Substitutions in a nanobody modelled against a Thiomicrorhabdus acyl-CoA-binding protein

Target, acyl-CoA-binding protein from Thiomicrorhabdus (possibly one domain of it): MSTPEPQNLSEALELYNDLYALTSQTQGFPYAEECLLSALYRQATIGDCIGSRPSRKEYFERHKFDVWHELKGMPQEDAEVLFIQELMRVNQELTQTIETTAA

Starting nanobody (VHH): QVKLQESGGGLVQPGESLTLSCAVSVRLSDFYVAGWYRQAPGKQREMVASIWRKGLAFYLDSVKGRFTVSRDNTKNTVKLQMNSLKPEDTAIYYCNAVQVSSGVLYDYWGQGTQVTVSS

Modelled complex:
């Protein structure tokens, strides 16, 4: 069953939280996709990367920051549509996987 | 008019390698992300690898360490190096590129190239 496409960041964030909760009961949210979605969200809401790069010991936060830094120059409105698109791709992939295993 | 043309598919044995290439008819640097999807019979299309304009790459878990995506903005090509191929990699592989301008998304696809790994 298809999930309706979110029309804005607020709706997209609700979908992301639902998906995150769903995956936490099984295989967890895919690491690389989570980093990318985090970066797109920050680019859409804040803009270009700000603040200090997390320390080497903070692996996950550092990866999220580095991906966000790579998005420098992307307009906030472009980041919003890319966040929604990427979220829908991840949602489709994870929903199909869960449906296959939830017999 | 944006056109994506895949090449490099074929029939191979398990453990062999293939390189897929996607020729893009316009400047590849105008696309935030490009990559490869695949679709096996009876399954939905899934992202295999994506590569963002500055070189960040993302992979399907089952292909990590075996597949490498790259983009050459000067030659306007996107490549997928597929090593250690398995029967479950059998699918039609599609090149994809995403352009976004002023909040409007344009999603482009190639026609697909068949990869068959004998079982």
């Amino acid at each position: 069953m298809s999930t309706p496409e979110p029309q804005n960041l607020s709706e997209a964030l609700e979908l992301y939280n639902d998906l995150y909760a769903l995956t936490s009961q099984t295989q967890g949210f895919p690491y690389a996709e989570e980093c990318l979605l985090s970066a797109l969200y920050r680019q859409a809401t804040i803009g270009d990367c700000i603040g200090s790069r997390p320390s080497r010991k903070e692996y996950f936060e550092r990866h999220k920051f580095d991906v966000w830094h790579e998005l420098k120059g992307m307009p906030q409105e472009d980041a919003e549509v890319l966040f929604i698109q990427e979220l829908m791709r991840v949602n489709q992939e994870l929903t199909q996987t869960i449906e296959t295993t939830a017999a | 008019q944006v056109k994506l043309q895949e090449s490099g598919g074929g029939l191979v044995q398990p453990g062999e390698s293939l390189t897929l290439s996607c020729a893009v008819s316009v400047r590849l640097s105008d696309f935030y992300v490009a990559g490869w999807y695949r679709q096996a019979p009876g399954k939905q299309r899934e992202m295999v690898a994506s590569i963002w304009r500055k070189g960040l790459a993302f992979y399907l878990d089952s292909v990590k360490g075996r597949f490498t995506v790259s983009r050459d903005n000067t030659k306007n090509t996107v490549k997928l190096q597929m090593n250690s191929l398995k029967p479950e990699d059998t699918a039609i592989y599609y090149c994809n590129a995403v352009q976004v301008s002023s909040g409007v998304l344009y999603d482009y696809w190639g026609q697909g190239t068949q990869v068959t790994v004998s079982s």

The site is mostly helical. It combines nonpolar target residues, including A32, L36, L40, V67, M74, V81 and L82, with polar and charged ones such as E33, E70, D78, Q85 and R89. The nanobody meets it with all three CDRs and part of its framework. Residues are numbered sequentially along each chain, without an antibody numbering scheme, and every substitution is in the nanobody. All structures and binding effects described here are computed predictions, not experimental measurements. Each variant is made from, and compared with, the running best, which is initially the starting design.

(1) The first variant exchanges two aromatic residues of CDR2, W52→F and F58→W. The original W52 lies against target L36, L40 and L82, and F58 against target A32 and L36. The modelled interaction gets much weaker, and the starting design is retained. No reliable binding arrangement emerges, so the new contacts are unknown. A smaller ring at 52 may underfill the leucine patch, or a larger one at 58 may crowd it, but the pair cannot be separated here.

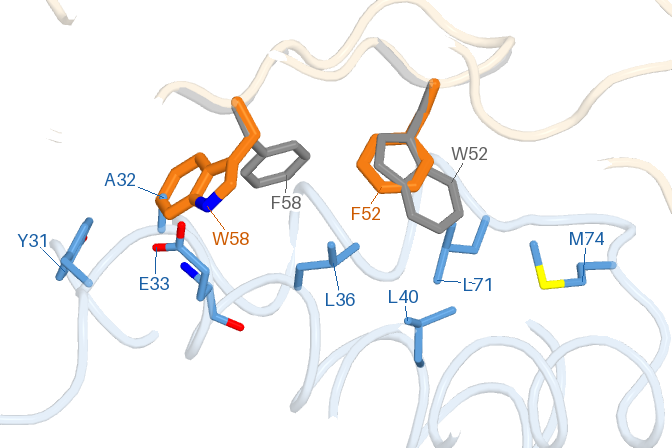
W52→F and F58→W laid onto the earlier design's pose near target A32, L36 and L40, with old side chains in gray, new ones in orange and target residues in blue. Dashes in these pictures mark polar contacts in a single prediction; the text goes by what most predictions agree on, which may be fewer bonds.

(2) Y32→W in CDR1 is combined with V100→H in CDR3. Nanobody Y32 rests on target M74 and L82 and hydrogen-bonds to D78, while V100 sits against target D78, V81 and L82. The result is a far weaker modelled interaction, and neither substitution is kept. The variant cannot be placed on the target with confidence. Tryptophan lacks the tyrosine hydroxyl, and histidine is larger and more polar than valine, so either could disturb the closely shared surface around target D78 and L82.

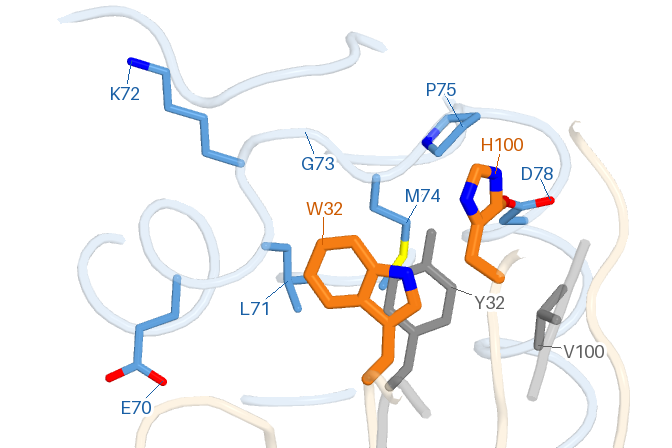
Y32→W and V100→H, shown with target residues including M74, P75 and D78.

(3) K54→L and D107→S remove two charges. In CDR2, K54 lies against target E70, and in CDR3, D107 forms a salt bridge with target R89. The modelled interaction is essentially unchanged, and the running best stays as it is. L54 still contacts target E70, whereas S107 has no persistent partner. Unless the two effects cancel, neither charge appears to contribute much, as is common for exposed charges that water can solvate equally well.

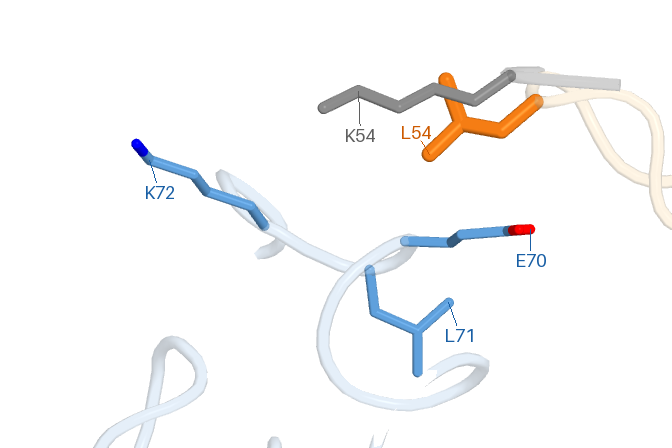
K54→L beside target E70, L71 and K72.

(4) L105→Y replaces a CDR3 leucine that rests on target Q85. The modelled interaction gets stronger, and this variant becomes the running best. Y105 contacts target V81 as well as Q85, although nanobody V98 loses its own contact with Q85. The broad ring probably covers more of this helix face, and a tyrosine suits a border where a nonpolar valine adjoins a polar glutamine.

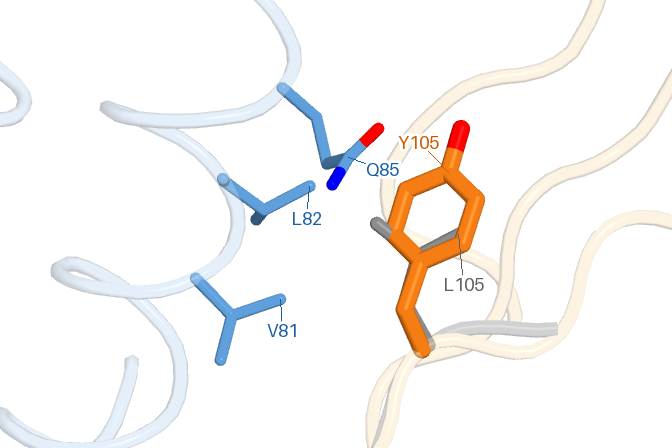
L105→Y with target V81, L82 and Q85.

(5) Two CDR2 positions change together, L56→F and F58→V. Beforehand, L56 touches target V67, and F58 covers target A32 and L36. This pair strengthens the modelled interaction and is carried forward alongside Y105. F56 now spans target A32, L36 and V67, while V58 lies against target E33. Elsewhere, framework Q44 gains a hydrogen bond to target Q92, and nanobody W52 loses a contact with target E86. In effect the aromatic ring moves from 58 to 56, from which it seems to cover the nonpolar patch more fully, although this variant alone cannot apportion the gain.

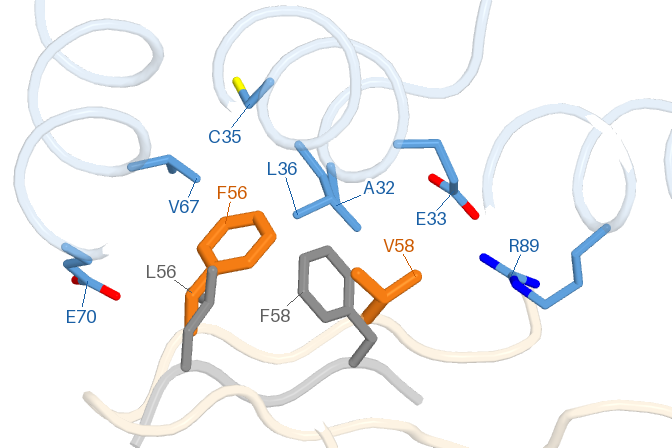
L56→F and F58→V with target residues including A32, E33, L36 and V67.

(6) W52→Y is paired with Y105→L, which restores the starting residue in CDR3. In the running best, W52 contacts target L36, L40 and L82, and Y105 contacts target V81 and Q85. Here the modelled interaction weakens sharply, and both substitutions are dropped. Y52 keeps target L36 and picks up L71 but no longer reaches L40 or L82. L105 touches the same two residues as the tyrosine did. The lost leucine contacts suggest a cost at 52, but the reversal at 105 also undoes the gain of variant 4 and may share the responsibility.

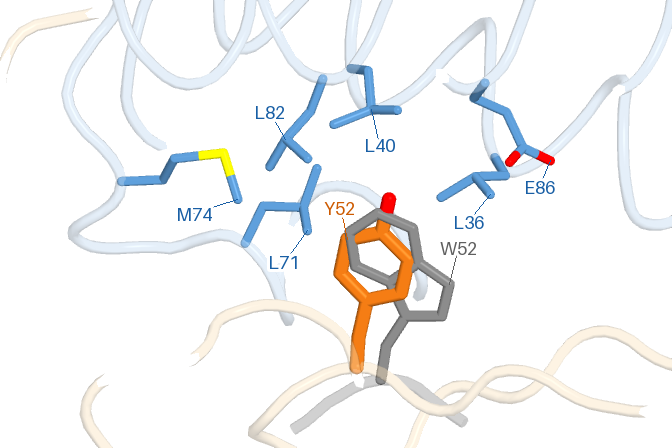
W52→Y among target L36, L40, L71 and L82.

(7) F56→L returns the starting leucine to a position where phenylalanine contacts target A32, L36 and V67, with V58 left in place. A much weaker modelled interaction follows, so F56 stays. L56 reaches only target V67. With no ring at either 56 or 58, target A32 and L36 lose part of their cover, which is the likely cause. The comparison also shows that valine at 58 is not sufficient for the gain in variant 5.

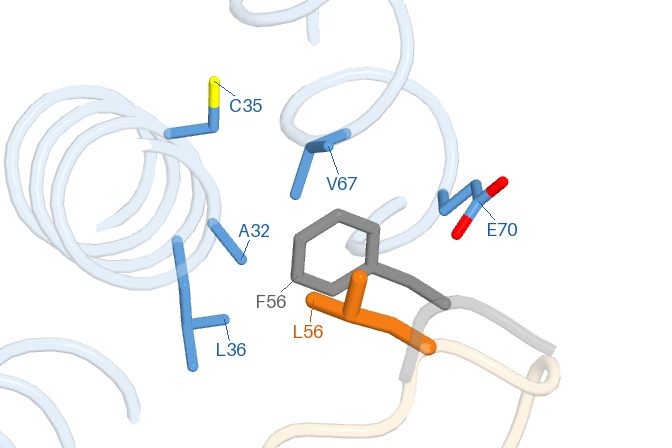
F56→L with target A32, L36 and V67 among the residues drawn.

(8) G103→S adds a small side chain to a CDR3 glycine whose backbone hydrogen-bonds to target D78. There is no appreciable change in the modelled interaction, and glycine is retained. S103 makes only glancing contact with target E77, D78 and V81, and the backbone hydrogen bond is no longer seen. The position apparently has room for a small polar group, and that bond does not seem indispensable.

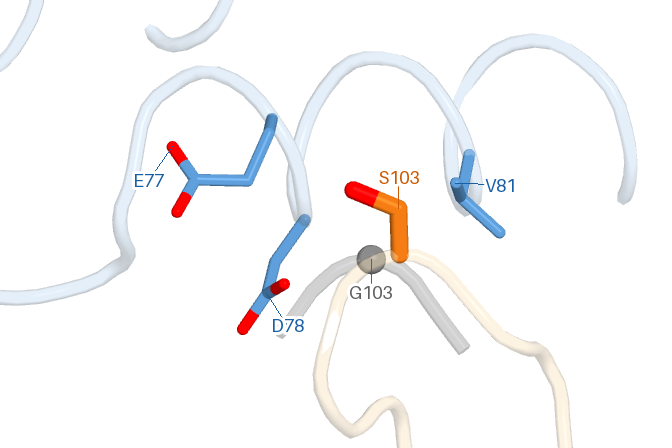
G103→S near target E77, D78 and V81.

(9) W52→Y is now made alone, with Y105 present, replacing the CDR2 indole that contacts target L36, L40 and L82. The modelled interaction becomes far weaker, and the running best is unchanged. The prediction yields no dependable pose. This substitution is therefore enough to cause a large loss without any change at 105. Together with variants 1 and 6, it suggests that the leucine patch needs the broad two-ring surface of tryptophan, which a single ring does not supply.

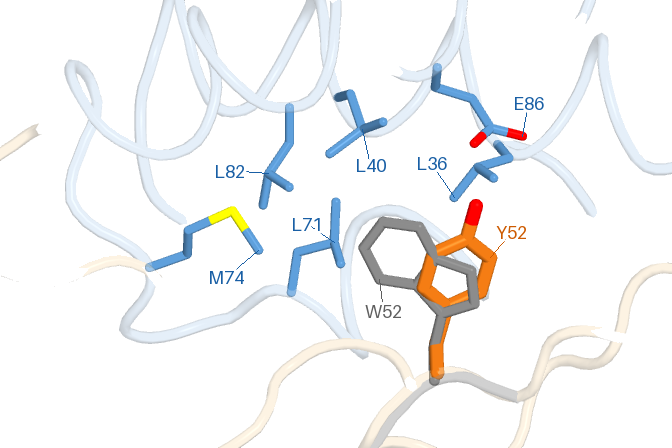
W52→Y laid onto the earlier design's pose, near target L36, L40 and L82.

(10) Y59→L alters a CDR2 residue that only brushes target E33. The modelled interaction holds about level, and the substitution is not adopted. L59 makes no lasting contact with the target. Although it adjoins V58 in sequence, this position seems to lie outside the working surface, so its aromatic ring matters little.

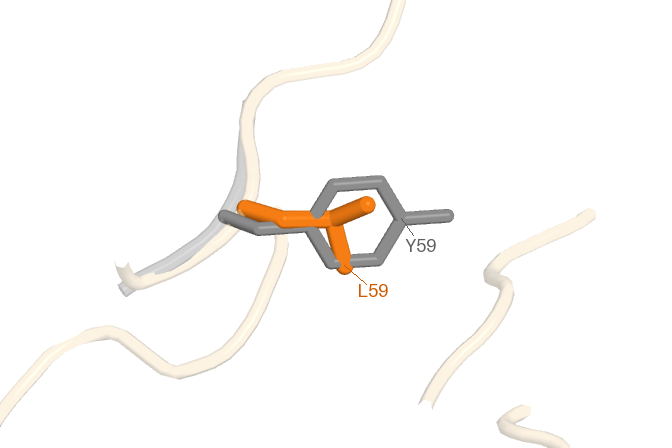
Y59→L, with no target residue close enough to be drawn.

(11) This variant carries Y32→L in CDR1 and G55→K in CDR2. In the running best, nanobody Y32 lies against target M74, D78 and L82 and hydrogen-bonds to D78, while G55 grazes target E70. The pair makes the modelled interaction much weaker and is discarded. No well-defined complex is predicted. Leucine offers neither the ring nor the hydroxyl of tyrosine, and a long lysine may fit poorly in the CDR2 turn despite the nearby acid. Either substitution, or both, could account for the loss.

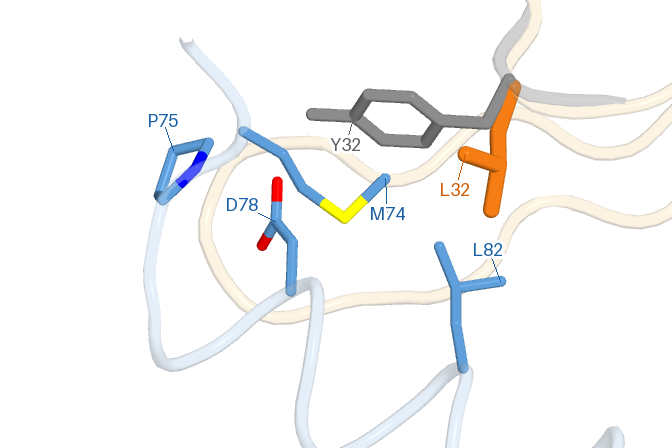
Y32→L laid onto the earlier design's pose, with target M74, P75, D78 and L82.

(12) G103→K puts a positive charge at the CDR3 position whose backbone bonds to target D78. The modelled interaction weakens greatly, and G103 remains. The variant has no trustworthy pose from which to read contacts. Because serine is tolerated here even without the backbone bond, the length or charge of lysine is the more likely problem. The neighbouring acids, target E77 and D78, are evidently not enough to make a basic residue useful.

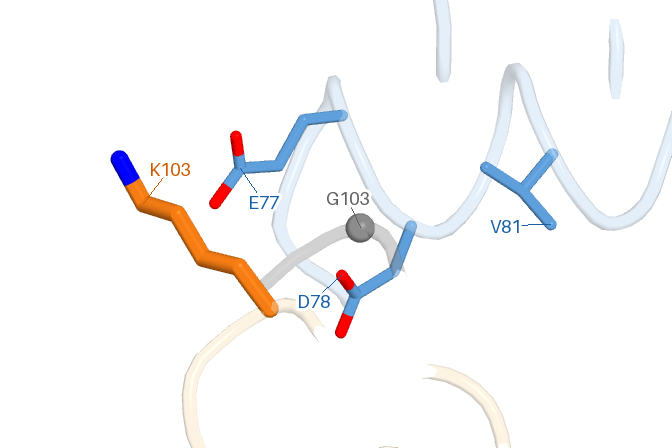
G103→K laid onto the earlier design's pose, beside target E77, D78 and V81.

(13) R53→L and A57→S change two CDR2 residues with only marginal contacts, R53 to target K72 and A57 to target A32. With these the modelled interaction gets stronger, and the variant becomes the running best, retaining Y105, F56 and V58. L53 has no consistent target contact, and S57 still just skims target A32, so the contacts do not explain the gain. Removing a positive charge near target K72, or subtly reshaping the loop that carries W52 and F56, are possibilities. Neither substitution can be credited individually.

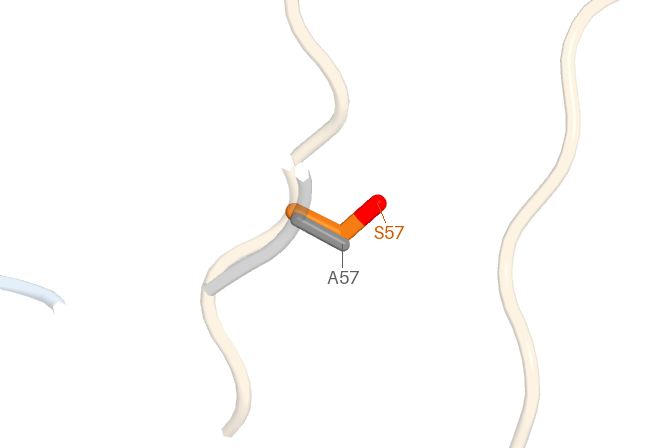
A57→S, with no target residue near enough to be drawn.

(14) G55→S replaces the CDR2 glycine that lightly touches target E70. The modelled interaction is neither stronger nor weaker to any notable degree, and G55 is kept. S55 hydrogen-bonds to target E70, while nanobody W52 gains a contact with target E86 and L53 one with target L71. These additions bring no net benefit, perhaps because an exposed hydrogen bond merely replaces bonds to water, or because the turn is more relaxed with glycine.

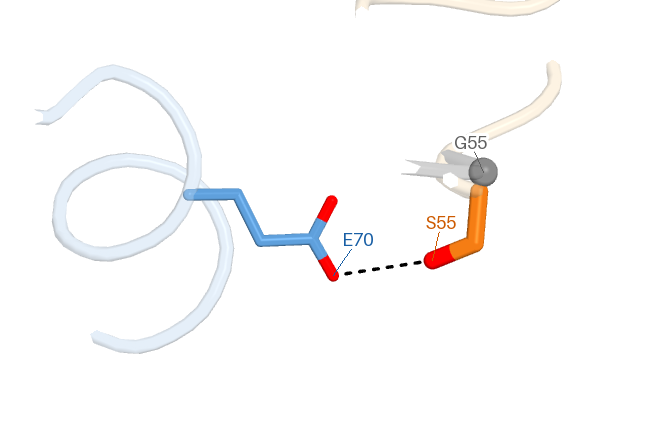
G55→S next to target E70.

(15) V58→F restores the starting phenylalanine where valine rests on target E33, this time with F56 alongside. The modelled interaction is far weaker, so V58 stays. F58 reclaims target A32 and L36, while F56 loses A32 and gains a contact with target E70. The two rings appear to compete for one patch, with F56 displaced toward a more polar surface. Read with variant 7, this indicates that the substitutions of variant 5 depend on each other, since reversing either one is costly.

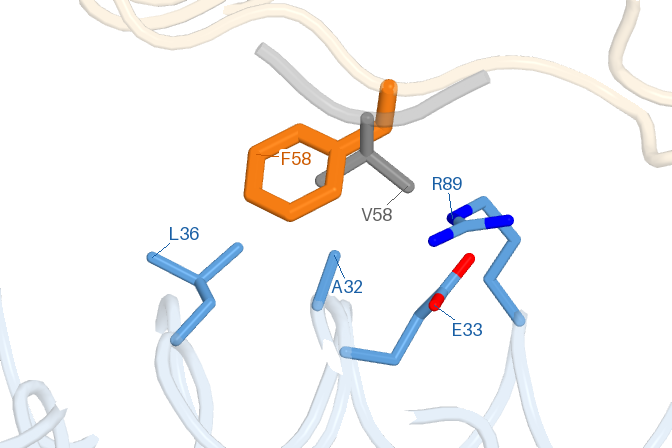
V58→F with target A32, E33, L36 and R89.

(16) Y32→I is combined with S101→K. The CDR1 tyrosine contacts target M74, D78 and L82 and supplies a hydrogen bond to D78, which S101 in CDR3 only brushes. A large weakening of the modelled interaction results, and neither substitution is carried forward. I32 preserves the contacts with target M74 and L82 but loses both the contact and the hydrogen bond with D78. K101 remains marginal to target D78 and forms no salt bridge. The lost link to the aspartate is a plausible cause, although a cost from the lysine cannot be excluded.

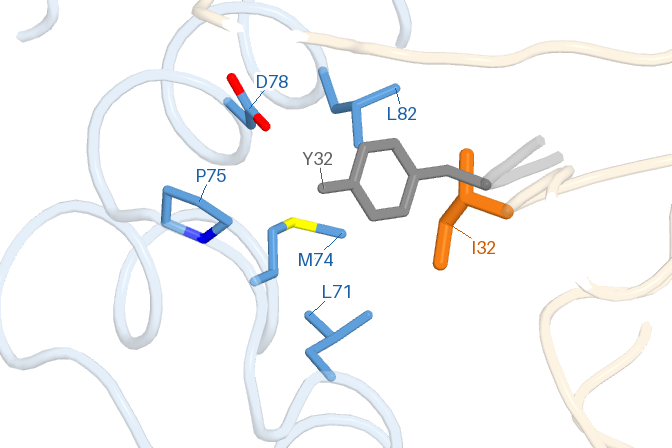
Y32→I with target residues including M74, D78 and L82.

(17) Y32→N is made alone, exchanging the tyrosine that covers target M74 and L82 and bonds to D78 for a short polar residue. Relative to the running best, the modelled interaction gets much weaker, and Y32 is retained. The nanobody no longer settles into a credible pose. Asparagine can donate hydrogen bonds, but it is probably too short to reach target D78 as tyrosine does, and it offers little nonpolar surface. This variant shows that a change at 32 can cause a large loss by itself.

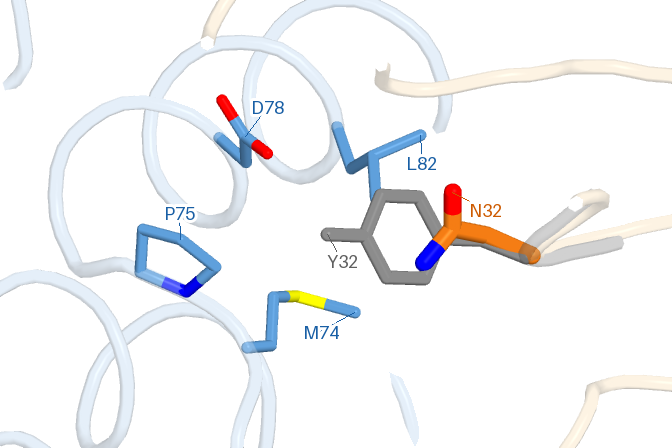
Y32→N laid onto the earlier design's pose, near target M74, P75, D78 and L82.

(18) Y32→R accompanies V58→F. The outgoing tyrosine contacts target M74, D78 and L82, and the outgoing valine contacts target E33. The modelled interaction weakens severely, leaving the running best in place. No convincing pose is obtained. Arginine could in principle pair with target D78, but its flexible, charged side chain is likely a poor substitute for a ring against M74 and L82. V58→F alone is already very damaging in variant 15, however, so the effect of arginine cannot be judged separately.

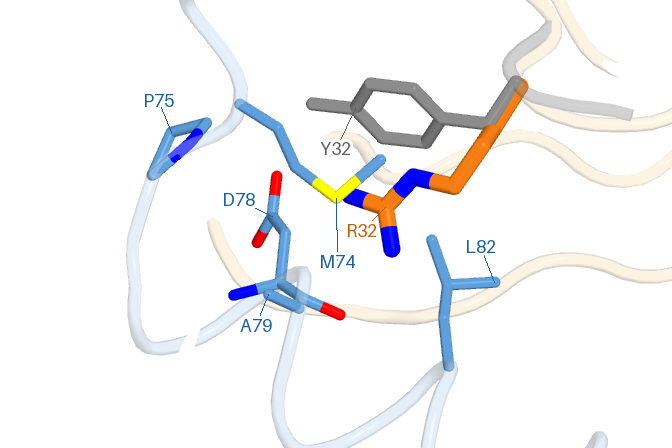
Y32→R laid onto the earlier design's pose, with target M74, D78 and L82 among the residues drawn.

The best design overall is variant 13, which differs from the start by R53→L, L56→F, A57→S, F58→V and L105→Y. Its modelled interaction is much stronger than that of the starting design, and its interface is predicted with confidence.

Final nanobody: QVKLQESGGGLVQPGESLTLSCAVSVRLSDFYVAGWYRQAPGKQREMVASIWLKGFSVYLDSVKGRFTVSRDNTKNTVKLQMNSLKPEDTAIYYCNAVQVSSGVYYDYWGQGTQVTVSS

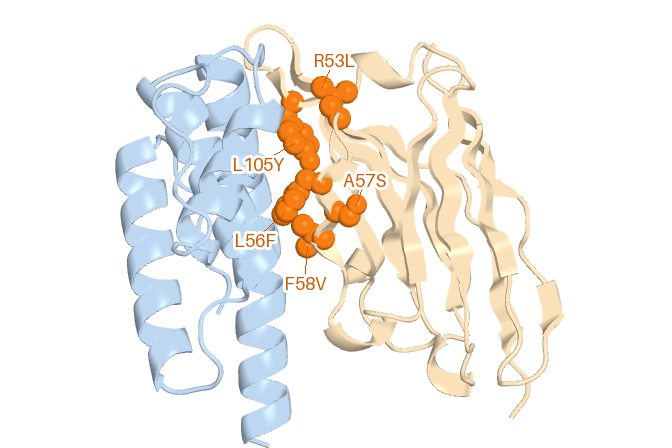
The whole final complex, with the target in pale blue, the nanobody in pale orange and the side chains that differ from the start as orange spheres.

The predictions favor a binder that covers this target's nonpolar helical surface with well-placed aromatic rings. They favor tryptophan at nanobody position 52, against target L36, L40 and L82, and tyrosine at 32, where a ring on target M74 and L82 comes with a hydrogen bond to D78. Phenylalanine at 56 spans target A32, L36 and V67 and forms a backbone hydrogen bond to E70, provided that position 58 holds a smaller residue such as valine. In CDR3, tyrosine is preferred to leucine at 105, over target V81 and Q85. Nanobody V100 contacts target D78, V81 and L82, though it is never varied alone, and position 103 is best kept small. The pair L53 and S57 is favored for reasons the contacts leave open.

The predictions disfavor a single ring at 52, replacing the tyrosine at 32, rings at both 56 and 58 or at neither, and lysine at 103. Peripheral polar contacts appear to matter less. The charges at 54 and 107 can be removed together with little predicted effect, an added hydrogen bond from 55 brings no gain, and no variant that places a new basic residue near the target's acids improves the modelled interaction.